A phenylalanine on a helix near the C-terminus of the target, a beta-1,4-galactosyltransferase from Eubacteriales, sits among isoleucines and a leucine in a hydrophobic strip. We start from a 78-residue minibinder, three helices and a short strand, that lies against this strip and the surfaces beside it.

Target sequence: MIFVVLGTQKFQLNRLLKEVDDLIERGDITEEVMAQIGFSDYEPKNYKYYRFLDKDQFDNYIAGSTMVITHSGVGSILAALKVKKPVVIYPRLKKYHEHVDDHQLDIARAFEKKKYVICKHDDETLAQAMQRCDEYPFEEYVSNTNNIIGMIQDFLDKNTIHIS

Starting binder: MGKLSKKQKKKLHKLIEKFAKLVYELRDNAGTIKSSKIFKKMEKVMKKAYKIYKKAGIKFVEPYEVAVEKLLVIVFLQ

In silico complex, binder last:
């Protein structure tokens, strides 16, 4: 089962949901698809969806997945990496009026540089990005939580303006 | 010159600990409807931290909402 995960923020990603429908209709996706669509207005025609899932439902769909397709929010990326599944990031882009800027692309590229995910390029199809997963050498995501307090403290110290 | 008092540093450290607990909670609930509430709690904690610095005469480069997002990328990407 392919699991499509949109975040819980009030941003649209209808383009992803429509492209998944198109790929199923063309026979490019033959595996079952399940989605959390959040606030996106497009309602899938060829696959099952929920607006929002509780934690137990979400964890069950993630565990049963062969691939996770998600947007570039930190929360959604983290959810996919936790389960060690192949991850395709479909970033929201300003040019499609999906967000105020392209910061989701920057986030996706940072995770891709570490080989945690594949980022779909705007000049390729979703099917092409999914095909790149087949032999891709994904690195295992390891969360370093040993110094979260120190990292927060350092961030706060570096982002202050001192007068003198 | 802006400096944090001993009392302000202690209060700030408790806010940092609370934020760190919310980071773990976000990790466990990311992508779910609960994550929206966790983000709002993180913003409230950061706002309180900003108020402590402001009372000490210290300013931040950017709004506390932006700081939360940047900090989460740092924490989860290292």
């Amino acid at each position: 089962m392919i699991f499509v995960v949109l975040g819980t923020q009030k941003f649209q990603l209808n383009r992803l949901l429509k492209e998944v429908d198109d790929l199923i209709e063309r026979g490019d996706i033959t595996e079952e698809v399940m989605a959390q669509i959040g606030f996106s207005d497009y309602e899938p025609k060829n696959y099952k969806y929920y607006r929002f899932l509780d934690k137990d439902q979400f964890d069950n769909y993630i565990a049963g997945s062969t691939m996770v397709i998600t947007h570039s929010g930190v929360g959604s990326i983290l959810a996919a990496l936790k389960v060690k599944k192949p991850v395709v990031i479909y970033p929201r882009l300003k040019k499609y009026h999906e967000h105020v800027d392209d910061h989701q692309l920057d986030i996706a590229r940072a995770f891709e540089k570490k080989k945690y995910v594949i980022c779909k390029h705007d000049d390729e199809t979703l099917a092409q990005a999914m095909q790149r997963c087949d032999e891709y050498p994904f690195e295992e995501y390891v969360s370093n939580t040993n110094n979260i307090i120190g990292m927060i403290q350092d961030f706060l110290d570096k982002n202050t303006i001192h007068i003198s | 010159m802006g400096k944090l008092s001993k009392k302000q540093k202690k209060k700030l450290h408790k806010l940092i600990e609370k934020f760190a607990k919310l980071v773990y909670e976000l990790r466990d609930n990311a992508g779910t409807i609960k994550s929206s509430k966790i983000f709002k709690k993180m913003e409230k904690v950061m706002k309180k931290a900003y108020k402590i610095y402001k009372k000490a005469g210290i300013k931040f480069v950017e709004p506390y909402e932006v700081a939360v997002e940047k900090l989460l990328v740092i924490v989860f990407l290292q």

In the starting model, the binder's third helix covers that phenylalanine, F155, while its first helix meets target I148, I152 and L156. Its strand pairs with the target's around I161. Every structure and binding outcome here is computed, not measured. Each candidate is built on, and compared with, the best design so far, which I call the reference.

## Candidate 1: N29→D and F60→W

Following N29→D and F60→W, the binder is predicted to bind about as strongly as before. Loop residue 29 only grazes target K55, charged or not. On the strand, tryptophan keeps the phenylalanine's contacts with target L156 and T160 but gives up N159, and binder Y53 loses L156. The larger ring brings no apparent benefit, and the starting design remains the reference.

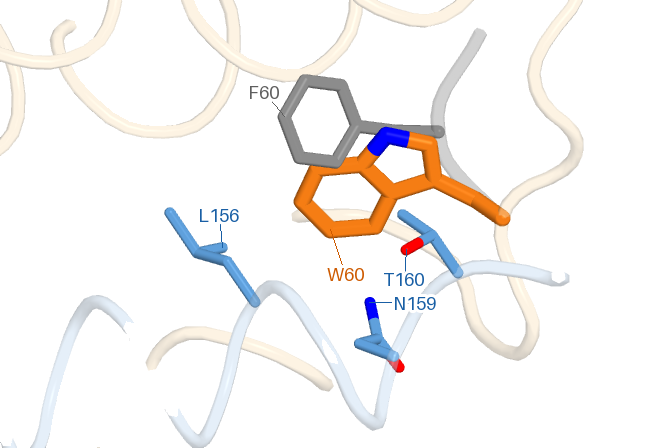
F60→W beside target L156, N159 and T160, with the old side chain gray, the new one orange and target residues blue. These views use one predicted model apiece and draw its polar contacts as dashes; a bond that most other predictions lack is treated as absent in the text.

## Candidate 2: R27→Q and Q78→Y

Against the target, R27→Q with Q78→Y makes for an essentially unchanged binder in the prediction. In the first helix, residue 27 trades a glancing approach to target S143 and T145 for a backbone hydrogen bond to K82. The binder's terminal glutamine hydrogen-bonds to the backbone of target N144 and rests against M151, whereas tyrosine only brushes both. Gain and loss may cancel, and neither mutation is kept.

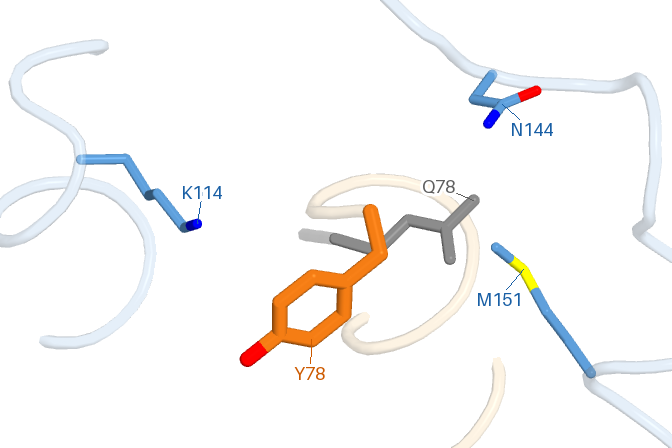
Q78→Y with target K114, N144 and M151.

## Candidate 3: G2→I and T32→M

For predicted binding, G2→I with T32→M is inconsequential. Residue 2 stays at the fringe, near target H162. In the loop after the first helix, threonine lies against target K55 and F58, and methionine retains only K55. Neither larger side chain finds new packing, and the reference stands.

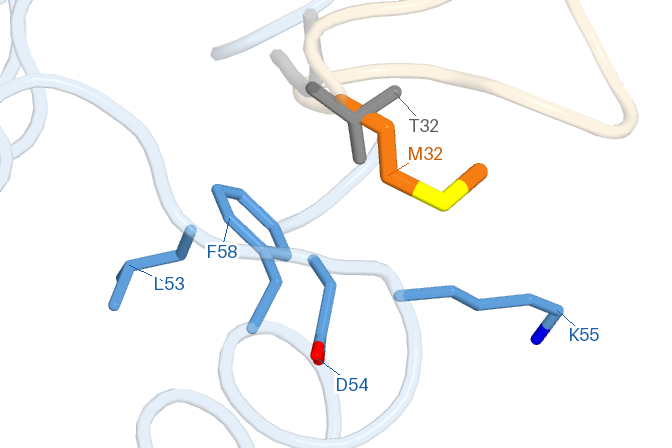
T32→M with target L53, D54, K55 and F58.

## Candidate 4: R27→L and V61→I

Following R27→L and V61→I, modelled binding stays about where it was. L27 makes the same backbone bond to target K82 that glutamine did. Just past the binder's strand, residue 61 keeps its main-chain bond to target N159 while its packing shifts from I161 to N159. That bond needs no particular side chain, which may explain the tolerance. Both mutations are set aside.

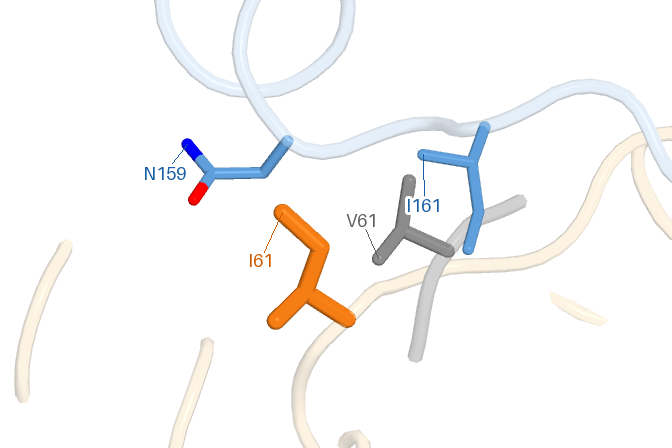
V61→I with target N159 and I161.

## Candidate 5: L12→E and A30→L

The pair L12→E and A30→L yields a binder expected to match the reference. In the loop, leucine extends alanine's contact with target G75 to L78 and A79. In the first helix, however, residue 12 exchanges a faint contact with target L156 for a negative charge near D157. Repulsion could be offsetting the added packing, though the pair cannot establish that. Neither is carried forward.

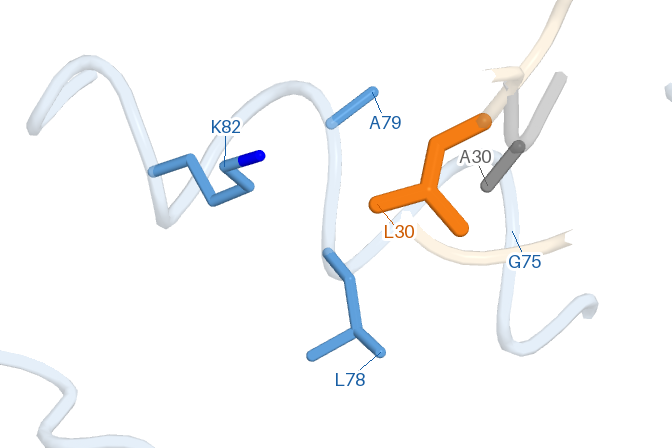
A30→L with target G75, L78, A79 and K82.

## Candidate 6: I33→V, F76→L and L77→D

Together, I33→V, F76→L and L77→D are very harmful to predicted binding. The complex has no reliable pose, so we can only read the old contacts. Binder I33, in the second helix, lies against target T8 and F52. At the end of the third helix, F76 covers target V74 and L78, and L77 meets A110 and F111. Burying a carboxylate there would be costly, but the two smaller side chains may share the blame. All are discarded.

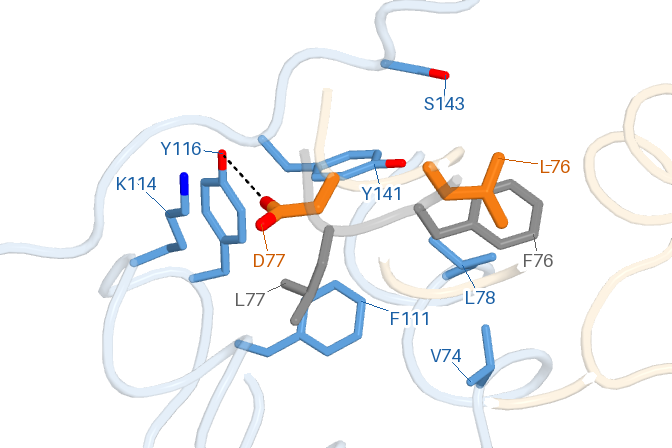
F76→L and L77→D with target V74, L78, F111, K114, Y116 and Y141.

## Candidate 7: L26→A and L77→Q

Following L26→A and L77→Q, the binder is expected to bind far more weakly. Again no dependable pose emerges. Binder L26 has no consistent target contact, so suspicion falls on placing a polar group against target A110 and F111, even an uncharged one. L26 could still matter to the binder's own fold. The reference is unchanged.

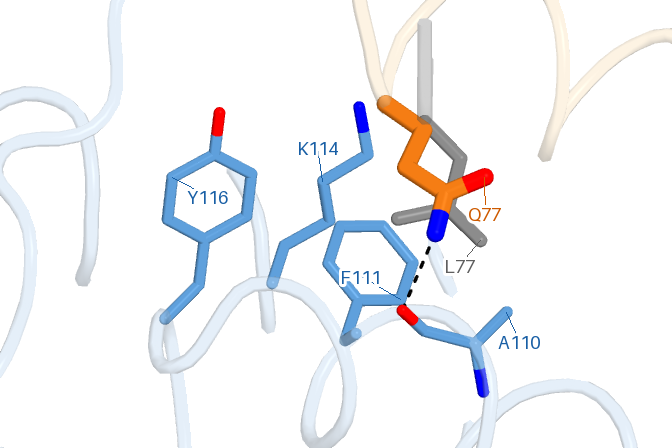
L77→Q with target A110, F111, K114 and Y116.

## Candidate 8: A30→P and F60→L

Against the target, A30→P with F60→L makes for a better binder in the model. Proline keeps the contact with target G75, adds A79 and may stiffen the loop. Leucine at 60 holds on to target T160 alone, so an aromatic ring there seems dispensable. Extra contact at 30 is not a sufficient explanation, since leucine there reached further without a net gain, and neither mutation is tested alone. This becomes the reference.

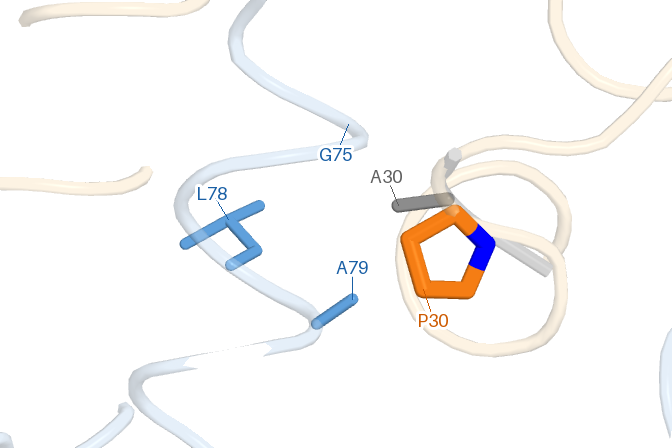
A30→P with target G75, L78 and A79.

## Candidate 9: E62→R and F76→W

In the prediction, E62→R with F76→W does severe harm to binding, and the binder cannot be placed with confidence. Its loop residue E62 only skims target N159, while F76 sits against V74 and L78 and makes a backbone bond to Y141. With both leucine and tryptophan appearing in much poorer candidates, I suspect a close fit to phenylalanine, although the charge reversal may contribute. Both mutations are dropped.

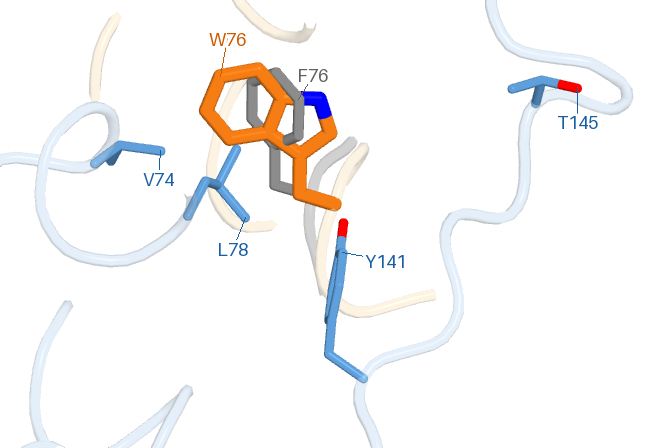
F76→W with target V74, L78, Y141 and T145.

## Candidate 10: M1→H and G2→T

Following M1→H and G2→T, computed binding is much as before. Methionine's packing against target H162 fades to a light touch, and residue 2 remains peripheral. Farther away, binder P30 gains target L78 and binder G31 forms a backbone bond with G75, to no net effect. The N-terminus seems to matter little, and the reference stays.

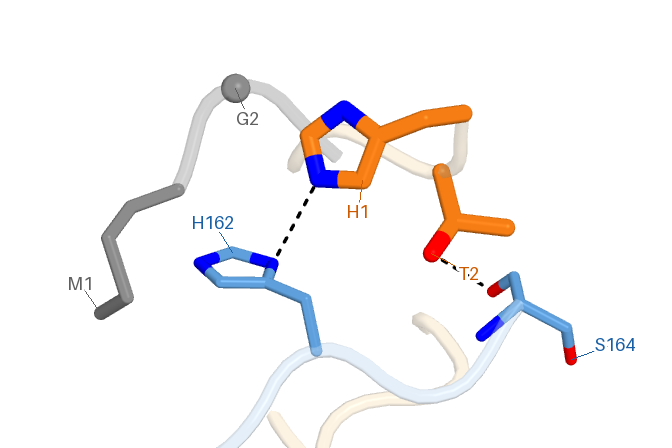
M1→H and G2→T with target H162 and S164, the old binder laid onto the new pose.

## Candidate 11: D28→N and Y53→I

With D28→N and Y53→I, the model gives a worse binder. Residue 28, in the first helix, loses its backbone bond to target K55, and neighbouring R27 loses a bond to T145. From the second helix, tyrosine spans target L156 and T160, whereas isoleucine scarcely reaches T160. A new backbone bond from binder V75 to T145 apparently does not compensate. Either mutation could be responsible, and neither is kept.

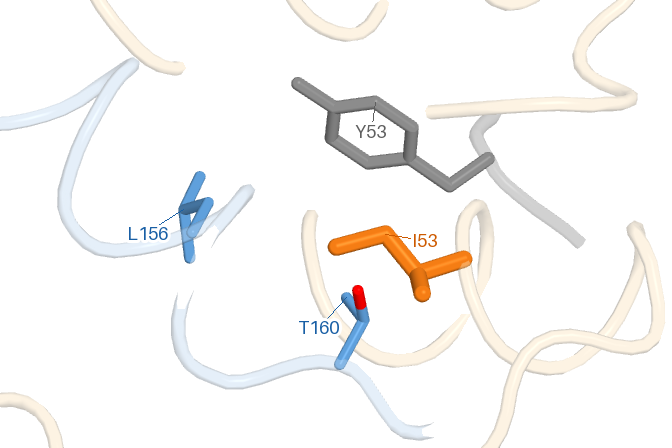
Y53→I with target L156 and T160.

## Candidate 12: H13→D, K59→E and V73→A

For predicted binding, the combination of H13→D, K59→E and V73→A is beneficial. Residue 13 remains marginal, now near target Q153. On the strand, E59 preserves the backbone pairing with target I161 and adds packing on I163. Alanine at 73 still touches target I107, while binder E69 gains a hydrogen bond to Q104 and K70 meets H103. The smaller residue may let the third helix settle closer, but the credit cannot be divided. All three enter the new reference.

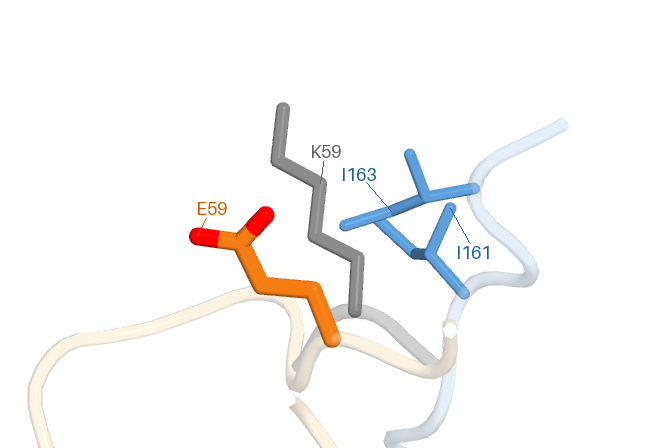
K59→E with target I161 and I163, the old binder laid onto the new pose.

## Candidate 13: F39→M and V75→I

Following F39→M and V75→I, the binder is predicted to bind more strongly. Residue 39, in the second helix, just grazes target Q9 in either form. Isoleucine at 75 keeps valine's contact with target I148 and reaches M151, and binder E62 gains a hydrogen bond to N159. An extra carbon filling out the hydrophobic strip is a plausible cause, though it is not isolated. This is now the reference.

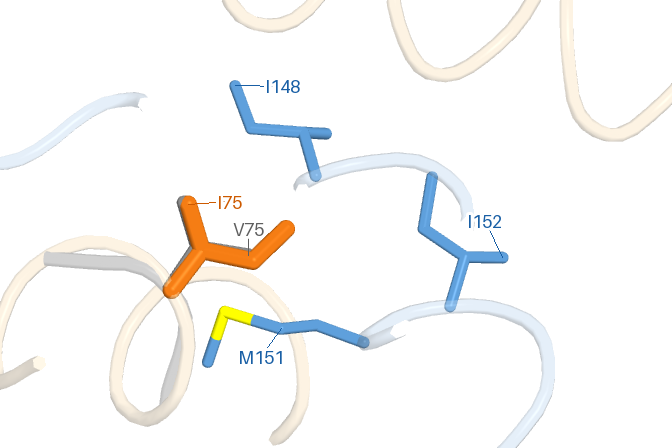
V75→I with target I148, M151 and I152.

## Candidate 14: E17→I, R27→E and L77→F

Against the target, E17→I, R27→E and L77→F make for a far worse binder by prediction. Binder residue 17 still only brushes target I149, and E27 gains hydrogen bonds to K82 and S143. Phenylalanine at 77 keeps target F111 but leaves A110 and Y116 for V74, I77, L78, L81 and Y141. Meanwhile binder E62 and E69 lose their hydrogen bonds, and binder Q78 its packing on N144. The ring may win its new contacts by displacing the helix. The reference stands.

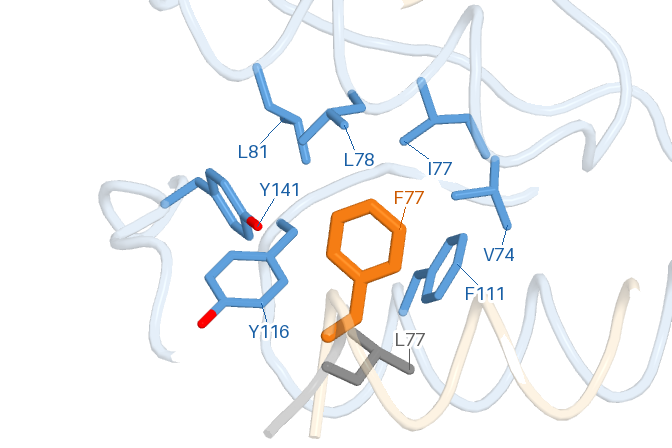
L77→F with target V74, I77, L78, L81, F111, Y116 and Y141.

## Candidate 15: I16→Y and A73→Y

For modelled binding, I16→Y with A73→Y is very damaging. Tyrosine at 16 meets the same target residues as isoleucine: I149, I152, Q153 and L156. At 73 it spreads from target I107 to A110 and F111, where binder L77 already sits. L77 loses its backbone bond to K114, and binder E62 its bond to N159. Crowding seems likely where valine and alanine both fit, though Y16 may contribute. Neither is kept.

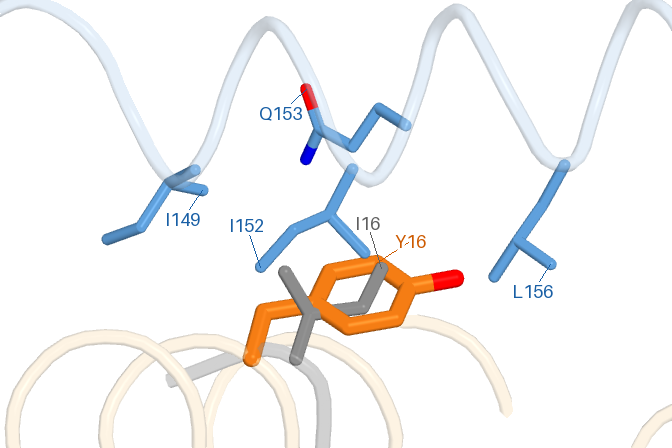
I16→Y with target I149, I152, Q153 and L156.

## What the target wants

The best design is candidate 13, carrying H13→D, A30→P, F39→M, K59→E, F60→L, V73→A and V75→I. Its interface is modelled with confidence, and its predicted binding is far better than the starting design's.

Final binder: MGKLSKKQKKKLDKLIEKFAKLVYELRDNPGTIKSSKIMKKMEKVMKKAYKIYKKAGIELVEPYEVAVEKLLAIIFLQ

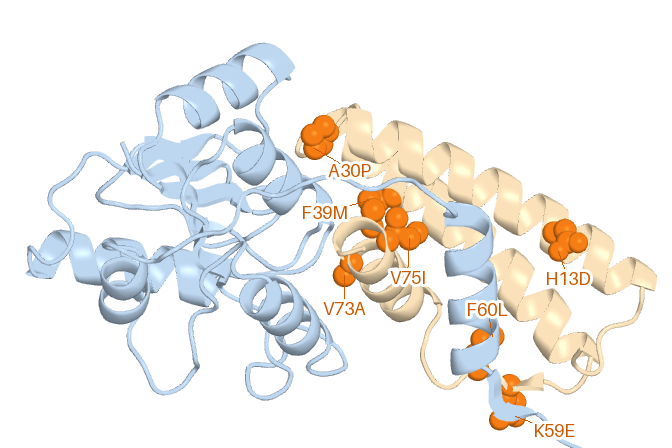
The whole final complex, with the target pale blue, the binder pale orange and the side chains that differ from the start as orange spheres.

The predictions favor hydrophobic cover along the target strip from I148 to L156, supplied by binder I16, F19, V23, Y24, L71, I74 and I75, with Y53 reaching L156 and T160. Several of these are never varied, so their role rests on the structure alone. Binder residues 59 and 61 supply backbone bonds to target I161 and N159 and tolerate some side-chain change, with leucine sufficient between them. Proline suits position 30, against target G75 and A79, while binder E62 and E69 provide polar contacts with N159 and Q104.

The end of the third helix looks least forgiving. The predictions favor a small residue at binder 73 against target I107, phenylalanine at 76 against V74 and L78, and leucine at 77 against A110, F111 and Y116. Because the mutations come in groups, the warnings are inferences: avoid polar or aromatic side chains at 77, resizing 76, shortening 53 and placing tyrosine at 16 or 73, even where added bulk brings more contacts.